Shaping a helical minibinder against newt HARBI1

The target is the putative nuclease HARBI1 of the newt Pleurodeles waltl, or possibly one domain of it. The binder has 63 residues, forming two helices joined by a loop.

Target sequence: MLASGSFQTTCALVSGISQPSFSAFLPKVLDAIISLTLRHICFPNTQQKQQETKQGFYQIHGFPHVLGAIDCTHVRIVPPAATKHLYRNRKHTHSINVQAIVDHRGFITNIMAKYPGSVHDSFIFRHCTINQHFQDGRYGNGLLVADQGYGIQPWIMTPFANPSTASERAYNEAHRRTGTIVERTFGIL

Starting binder: MSEKEIKKRYKKAIKENHSDLLDDSDPLFRGLSKKERLEKFEKLIEEDFKNYLDFLEFKEERQ

Structure prediction before any mutation:
């Protein structure tokens, strides 16, 4: 509720005001609430928080040991003239490629918003701090659910492209349900 | 289906999805020979496969 839910609540409170003119007449209290919400974006870093997250994913989606669903989305921008080509994505628009991890409640627990739209999802993850922390053993047997574009790591679970057995289809169904959480979160953003 | 056959299918699926993992520019594979990259790739698959097996075991427990 806090990260994603607080963001939705804040957006709902100011929805009567133009989004481009978010220089709202709202008092400093709302600005403080927004700042506190963003400060609480935290990947589960204690054994207790990790276990709670794993239990939540398992109870809701039937996928054990999951600490987050990860995906990228393109956010369109007006690119700098000198480096315009770096921001050009596959669809020939200009964007930043934003990686986010969400928990079982849909709250953003990690975000990376600094790569141009020409940068592939797997590159972003391989060079991000969260991947290094997994490699350092901070999260034990914890997993991330990711789409097919992500690179292989012991903690990255991707779907079968062409599932043909009942087990493979069941896995892909649990994977799809889990990944829908991050897609829904991106739809809010 | 035997665990050996499940593993063979999983390995094939991963290889289909991850041909770029043999790229020399990747920090995981930088400076490795082709043989060394394939060996490292196989080890990563083995570790990842254990998590798929764990999923299957948890699914059976729910039945």
């Amino acid at each position: 509720m806090l990260a994603s839910g607080s963001f939705q609540t804040t957006c709902a409170l100011v929805s009567g005001i133009s989004q481009p003119s978010f220089s709202a007449f709202l008092p400093k209290v709302l600005d403080a609430i927004i700042s506190l919400t963003l400060r609480h974006i935290c990947f589960p870093n204690t054994q207790q928080k990790q276990q709670e997250t794993k239990q939540g994913f398992y109870q809701i989606h039937g996928f054990p040991h999951v600490l987050g669903a990860i995906d990228c989305t393109h956010v369109r921008i007006v690119p700098p003239a000198a480096t315009k080509h770096l921001y050009r994505n596959r669809k020939h628009t200009h964007s930043i490629n934003v990686q986010a991890i969400v928990d079982h409640r849909g709250f953003i627990t990690n975000i990376m918003a600094k790569y141009p739209g020409s940068v592939h999802d797997s590159f972003i993850f391989r060079h991000c701090t969260i991947n290094q922390h997994f490699q350092d053993g901070r999260y034990g047997n914890g997993l991330l659910v990711a789409d097919q574009g992500y690179g292989i790591q012991p903690w990255i679970m991707t779907p079968f492209a062409n599932p043909s057995t009942a087990s493979e289809r069941a896995y892909n169904e649990a994977h799809r349900r889990t990944g829908t959480i991050v897609e829904r979160t991106f739809g809010i953003l | 289906m035997s665990e050996k056959e499940i593993k063979k299918r999983y390995k094939k699926a991963i290889k289909e999805n991850h041909s770029d993992l043999l790229d020399d520019s990747d920090p995981l594979f930088r400076g490795l020979s082709k043989k060394e990259r394939l060996e490292k790739f196989e080890k990563l698959i083995e570790e990842d496969f254990k998590n798929y097996l764990d999923f299957l075991e948890f699914k059976e427990e729910r039945q």

The site follows the target's largely looped stretch from Q148 to T165, which offers exposed backbone and the nonpolar side chains I152, P154 and F160. Around it lie R126, the segment from Y58 to H65, and a helix bearing E168 and Y171. All structures and binding outcomes here are computed predictions, not laboratory measurements. Mutated residues always belong to the binder, and the partners they touch belong to the target. Each mutant is compared with the working design, the best so far.

1. The first mutant is A13->L/N17->Q/S19->G/D48->N. Initially A13 touches target F160, N17 hydrogen-bonds to the P159 backbone, S19 has no lasting partner, and D48 grazes Q153, P154, I156 and M157. Modelling suggests that the mutations may make the binder more potent, and all four enter the working design. L13 stays against F160, Q17 adds a bond to the A161 backbone, and N48 bonds to the backbone of Q153, P154 and I156. Unlike aspartate, asparagine can donate hydrogen bonds to carbonyls, a plausible benefit, though no mutation is tested alone.

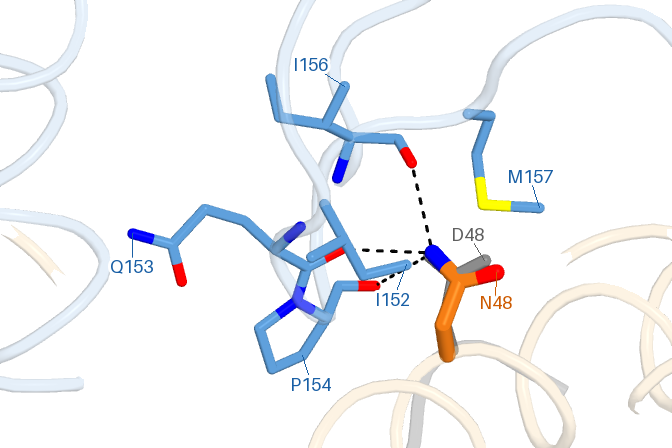
D48->N beside target I152, Q153, P154, I156 and M157, with the old side chain gray, the new one orange and target residues blue. These views use one predicted model apiece and draw its polar contacts as dashes; only those that persist from model to model count as bonds in the text.

2. In S2->T/F41->L, S2 starts without a regular partner and F41 rests on target I152. The mutant's predicted grip is about as tight as before, so the working design stands. L41 still meets I152, suggesting that an aliphatic side chain can replace the ring.

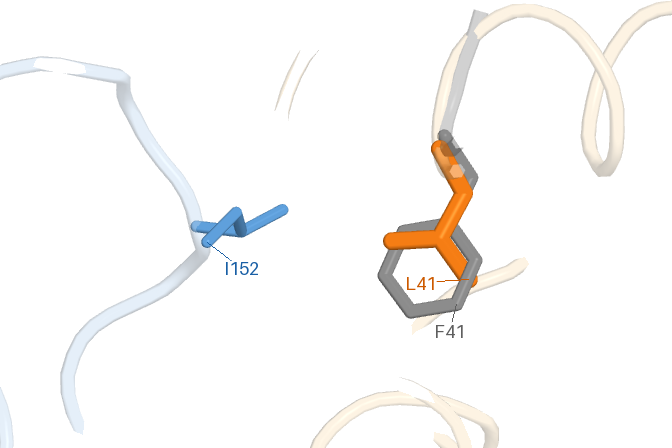
F41->L beside target I152.

3. L13->Y/R62->S alters residues lying against target F160 and Y58, respectively. This form is expected to hold the target about as tightly, and is not adopted. Y13 keeps the F160 contact and S62 hydrogen-bonds to Y58, so both positions appear to allow some variety.

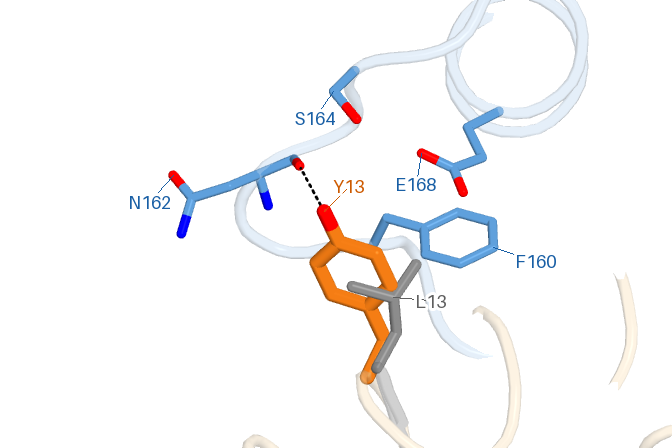
L13->Y with target F160, N162, S164 and E168.

4. Next comes R9->K/L44->Y/K59->R/R62->Y. Binder R9 bonds to target S164, touches T165 and forms a salt bridge with E168. L44 covers I152 and P154, K59 brushes A170, and R62 meets Y58. The modelled interface is much less stable. K9 keeps only the S164 bond, while the other new residues retain or extend their contacts. Losing the salt bridge may matter: lysine has arginine's charge but lacks its reach and broad bonding group.

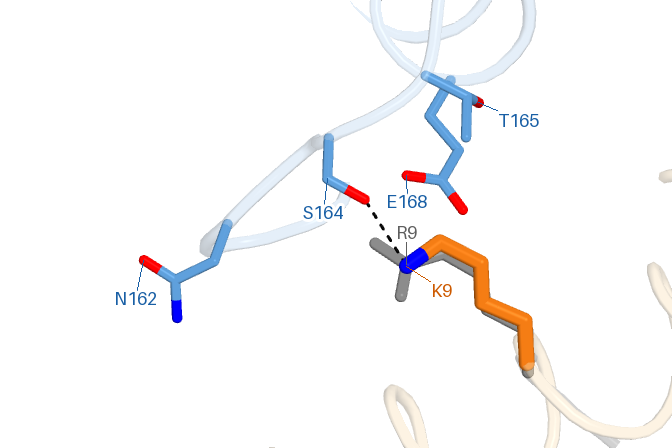
R9->K with target N162, S164, T165 and E168.

5. R9->K/L13->F/L28->K/Y52->H changes R9, the partner of target S164 and E168, along with L13 on F160, L28 on R126, and Y52 on F160 and Y171. The mutant performs far worse in prediction. No reliable placement emerges, so its contacts cannot be read. Histidine may cover the target's aromatic rings poorly, and K28 could repel R126, but these are conjectures.

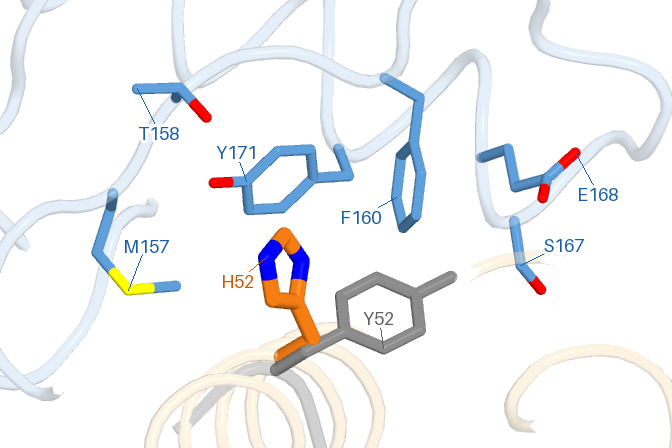
Y52->H with target M157, T158, F160, S167, E168 and Y171.

6. In H18->Y/F58->M, the original H18 bonds to target T158, and F58 lies against Y58, P64 and H65. Predicted binding improves, and both mutations join the working design. Y18 keeps the T158 bond, adds one to the Q148 backbone, and rests against Q148 and G151. M58 gives up H65 but stays on Y58 and P64, bonding to Y58 through its own backbone. Tyrosine's longer, hydroxyl-tipped ring plausibly bridges the target loop better, although methionine may share the credit.

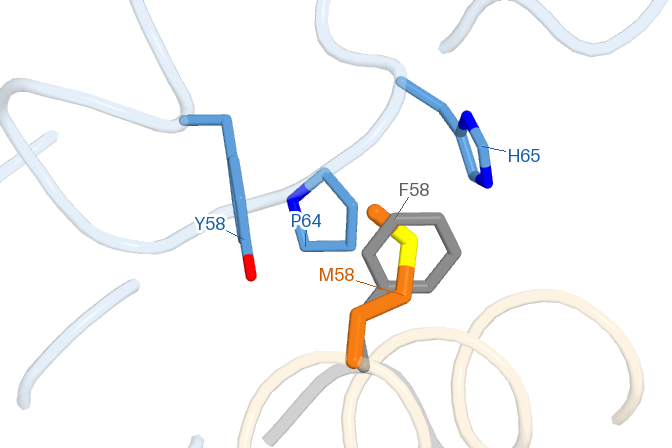
F58->M with target Y58, P64 and H65.

7. D26->E/F41->E/D54->W/L56->R involves D26, salt-bridged to target R126, F41 on I152, D54 on H65, and L56, which skims S167. The set may lower potency, according to the prediction. E26 preserves the bridge, W54 reaches P64 and bonds to H65, and R56 meets S167, but E41 loses I152. Since leucine is tolerated at 41, replacing nonpolar cover with a charge is a likely cost.

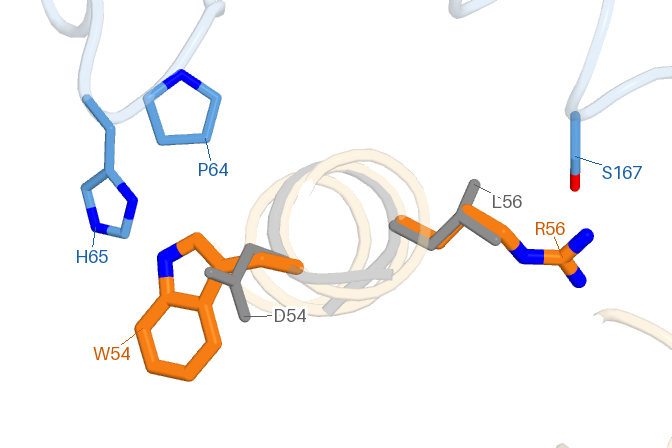
D54->W/L56->R with target P64, H65 and S167.

8. Before Q17->F/Y18->S/L44->V/R62->I, Q17 bonds to the target backbone at P159 and A161, and Y18 links Q148 with T158. L44 covers I152 and P154, while R62 touches Y58, Q59 and G62. The computed grip is far looser. F17 lies against I152 instead, S18 has no stable partner, V44 adds Q153, and I62 retains only Y58. Phenylalanine's side chain cannot hydrogen-bond and serine is short, which probably loosens the first helix.

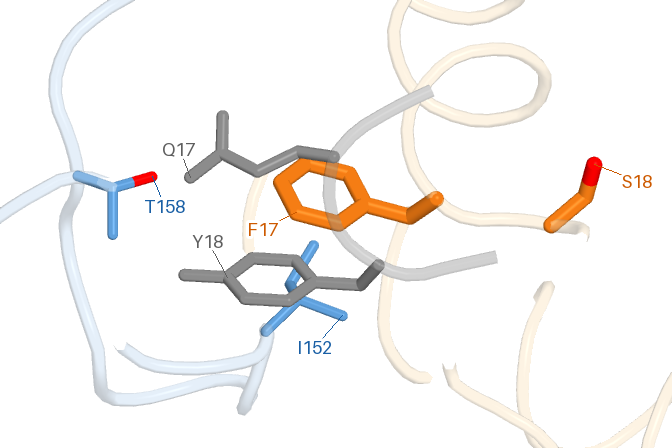
Q17->F/Y18->S with target I152 and T158, the old binder laid onto the new pose.

9. Y18->K/L44->Q replaces the ring between target Q148 and T158 and the leucine over I152 and P154. This form is predicted to grip much less tightly. The binder shifts, K18 finds no lasting contact, and Q44 bonds to Q153 and keeps P154 but leaves I152. Binder Y10 and L13 also lose F160. New polar contacts apparently fail to repay the lost packing.

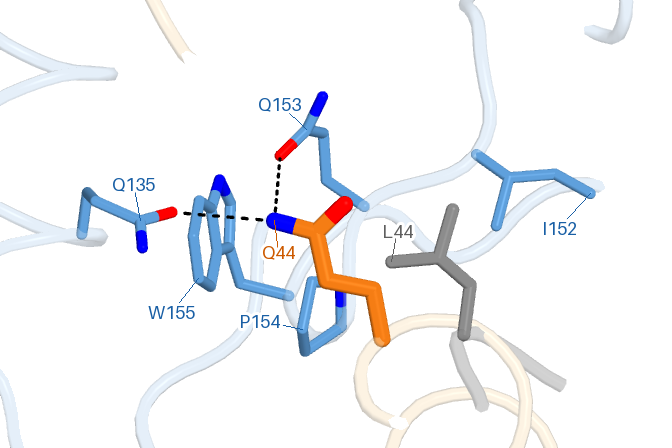
L44->Q with target Q135, I152, Q153, P154 and W155.

10. R9->L/Y10->V/N51->L/Y52->M affects R9 at target S164 and E168, Y10 at F160, and Y52 at F160 and Y171. N51 touches L143 and M157 and bonds to the P154 backbone. The resulting interface is expected to be far less stable, and the model settles on no trustworthy arrangement. Removing aromatic rings and polar anchors together could explain this, but their effects cannot be separated.

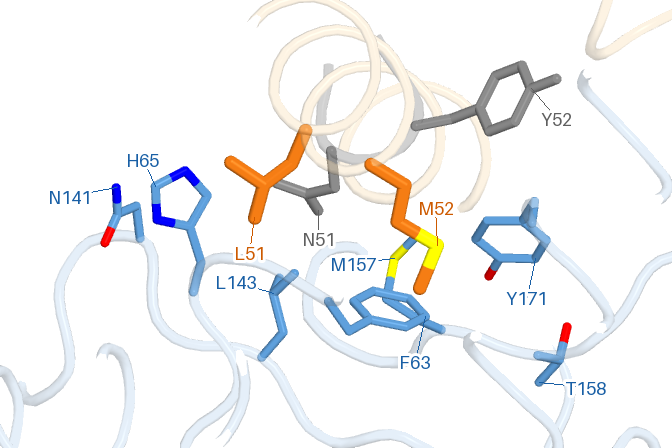
N51->L/Y52->M with target F63, H65, N141, L143, M157, T158 and Y171, the mutant laid onto the earlier design's pose.

11. In R9->A/Y18->W/E47->A/R62->G, R9 initially engages target S164 and E168, Y18 spans Q148 and T158, E47 touches P154, and R62 lies by Y58, Q59 and G62. The mutant fares far worse in the calculation. A9 loses its partners, A47 keeps P154, and G62 of the binder only grazes Y58. W18 touches Q148 without tyrosine's hydrogen bonds, hinting that a large ring alone is insufficient.

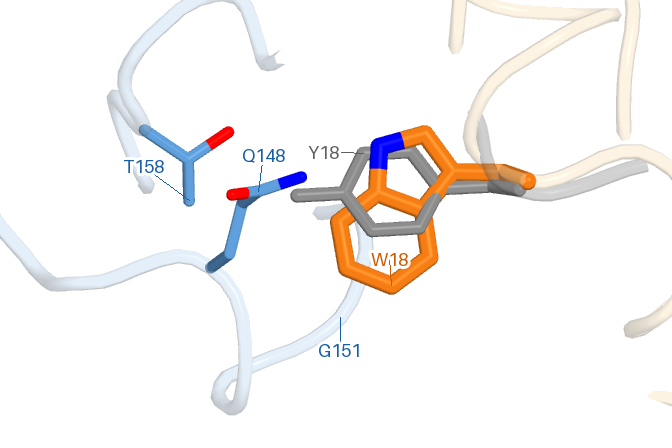
Y18->W with target Q148, G151 and T158.

12. R9->M/Y18->L/L28->M/I45->V again alters the partners of target S164 and E168 and of Q148 and T158, along with L28 on R126 and Q153, and I45 on I152. Predicted binding weakens greatly. M9 moves to F160, which binder Y10 and L13 vacate, and L18 has no persistent contact. M28 only brushes I152 and Q153, while V45 keeps I152. Nonpolar side chains at 9 and 18 seem unable to hold the first helix in place.

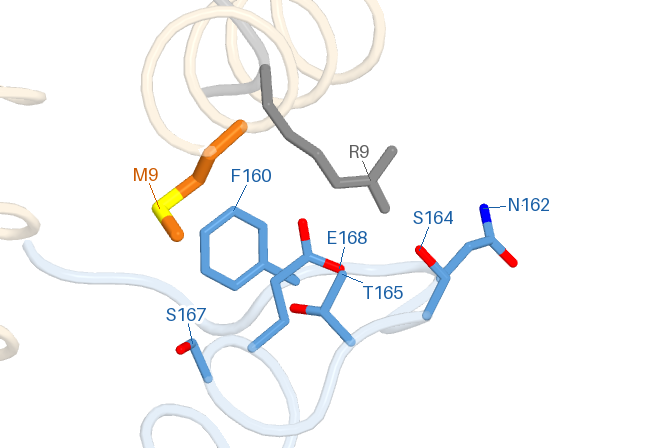
R9->M with target F160, N162, S164, T165, S167 and E168.

13. L28->F/I45->N changes the leucine against target R126 and Q153 and the isoleucine against I152. The pair may leave the binder less potent, as modelled. Both new residues keep the same partners, so the contacts offer little explanation. Polar asparagine may simply be a poorer neighbour for I152.

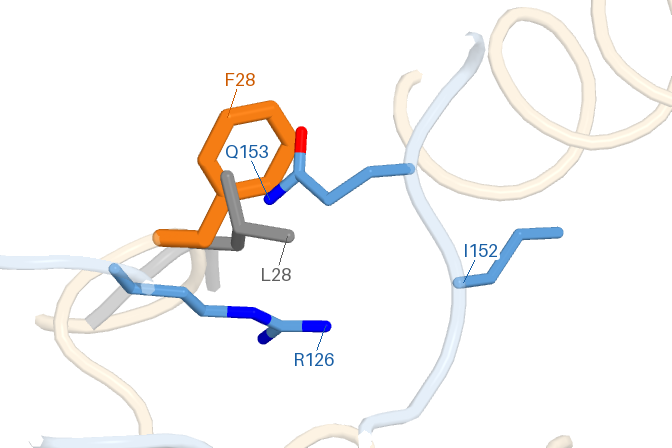
L28->F with target R126, I152 and Q153.

14. Y10->L/L44->R/N48->T/Y52->W replaces Y10 on target F160, L44 on I152 and P154, and Y52 on F160 and Y171. N48 is the amide bonded to the backbone of Q153, P154 and I156. The predicted grip is much looser, with no dependable bound structure. Threonine is unlikely to reproduce the amide's bonds, and arginine brings charge to a nonpolar patch, though either aromatic substitution could also contribute.

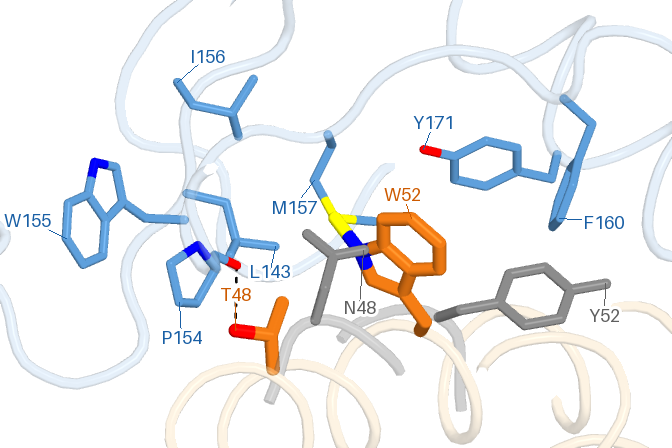
N48->T/Y52->W with target L143, P154, W155, I156, M157, F160 and Y171.

15. In I45->W/Y52->M, the outgoing isoleucine touches target I152 and the tyrosine touches F160 and Y171. This form is computed to hold the target far less tightly, and its placement is unresolved. Tryptophan may crowd position 45. However, every mutant lacking Y52 shares this uncertainty, suggesting a need for tyrosine's particular shape.

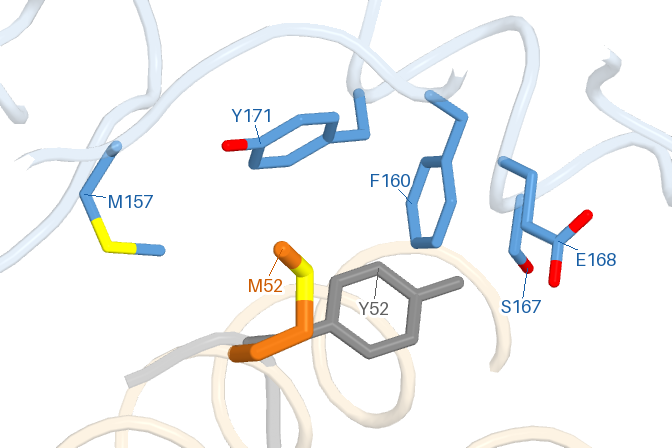
Y52->M with target M157, F160, S167, E168 and Y171.

16. R9->A/L28->F/L44->F/E47->N changes R9 at target S164 and E168, L28 at R126 and Q153, L44 at I152 and P154, and E47 at P154. The predicted interface is much less stable. A9 makes no lasting contact, F28 adds I152, and N47 keeps P154. F44 trades P154 for Q153, and binder N48 loses its I156 bond. The ring may disturb this close fit, compounding the loss of arginine.

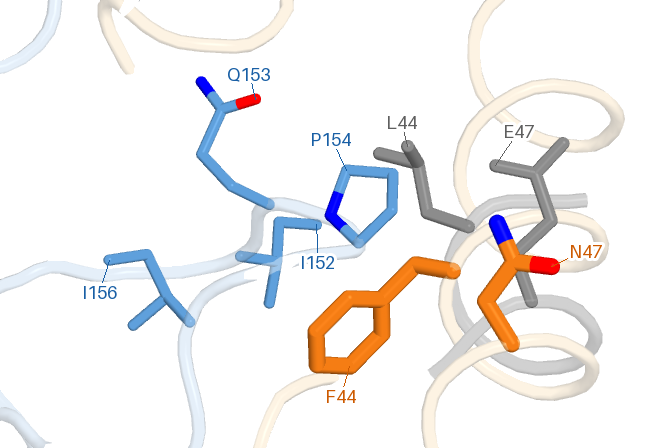
L44->F/E47->N with target I152, Q153, P154 and I156.

The best design overall is mutant 6, carrying A13->L/N17->Q/H18->Y/S19->G/D48->N/F58->M. It is predicted to bind better than the starting design, with a confidently modelled interface.

Final binder: MSEKEIKKRYKKLIKEQYGDLLDDSDPLFRGLSKKERLEKFEKLIEENFKNYLDFLEMKEERQ

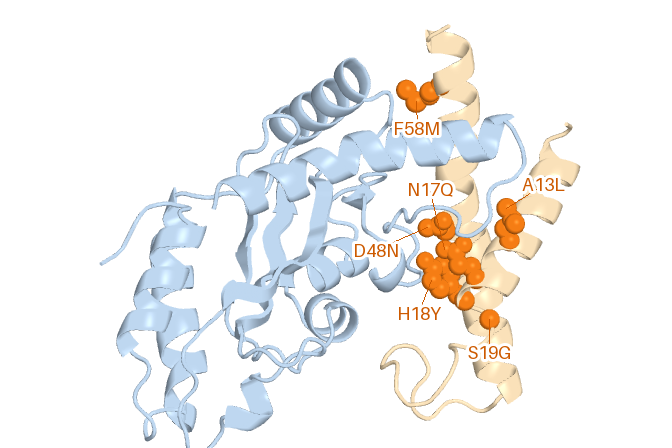
The final complex, with the target pale blue, the binder pale orange, and side chains that differ from the start as orange spheres.

The predictions favor a binder that hydrogen-bonds to the target's loop backbone while covering the nonpolar side chains alongside it. Amides at binder positions 17, 48 and 51 supply such bonds, and tyrosine at 18 links target Q148 to T158. Arginine at 9 pairs with target S164 and E168, and an acid at 26 meets R126. Binder Y10, L13 and Y52 surround target F160, with Y52 and F55 reaching Y171. Nonpolar residues at 41, 44 and 45 cover target I152, and M58 rests on target Y58 and P64.

Leucine at 41, tyrosine at 13 and serine at 62 appear tolerated. The predictions argue against polar or charged residues over target I152, and against replacing binder R9, Y18, L44 or Y52, even with similar side chains. Every replacement of those four accompanies a large predicted loss, but always alongside other mutations, so the importance of each remains an inference.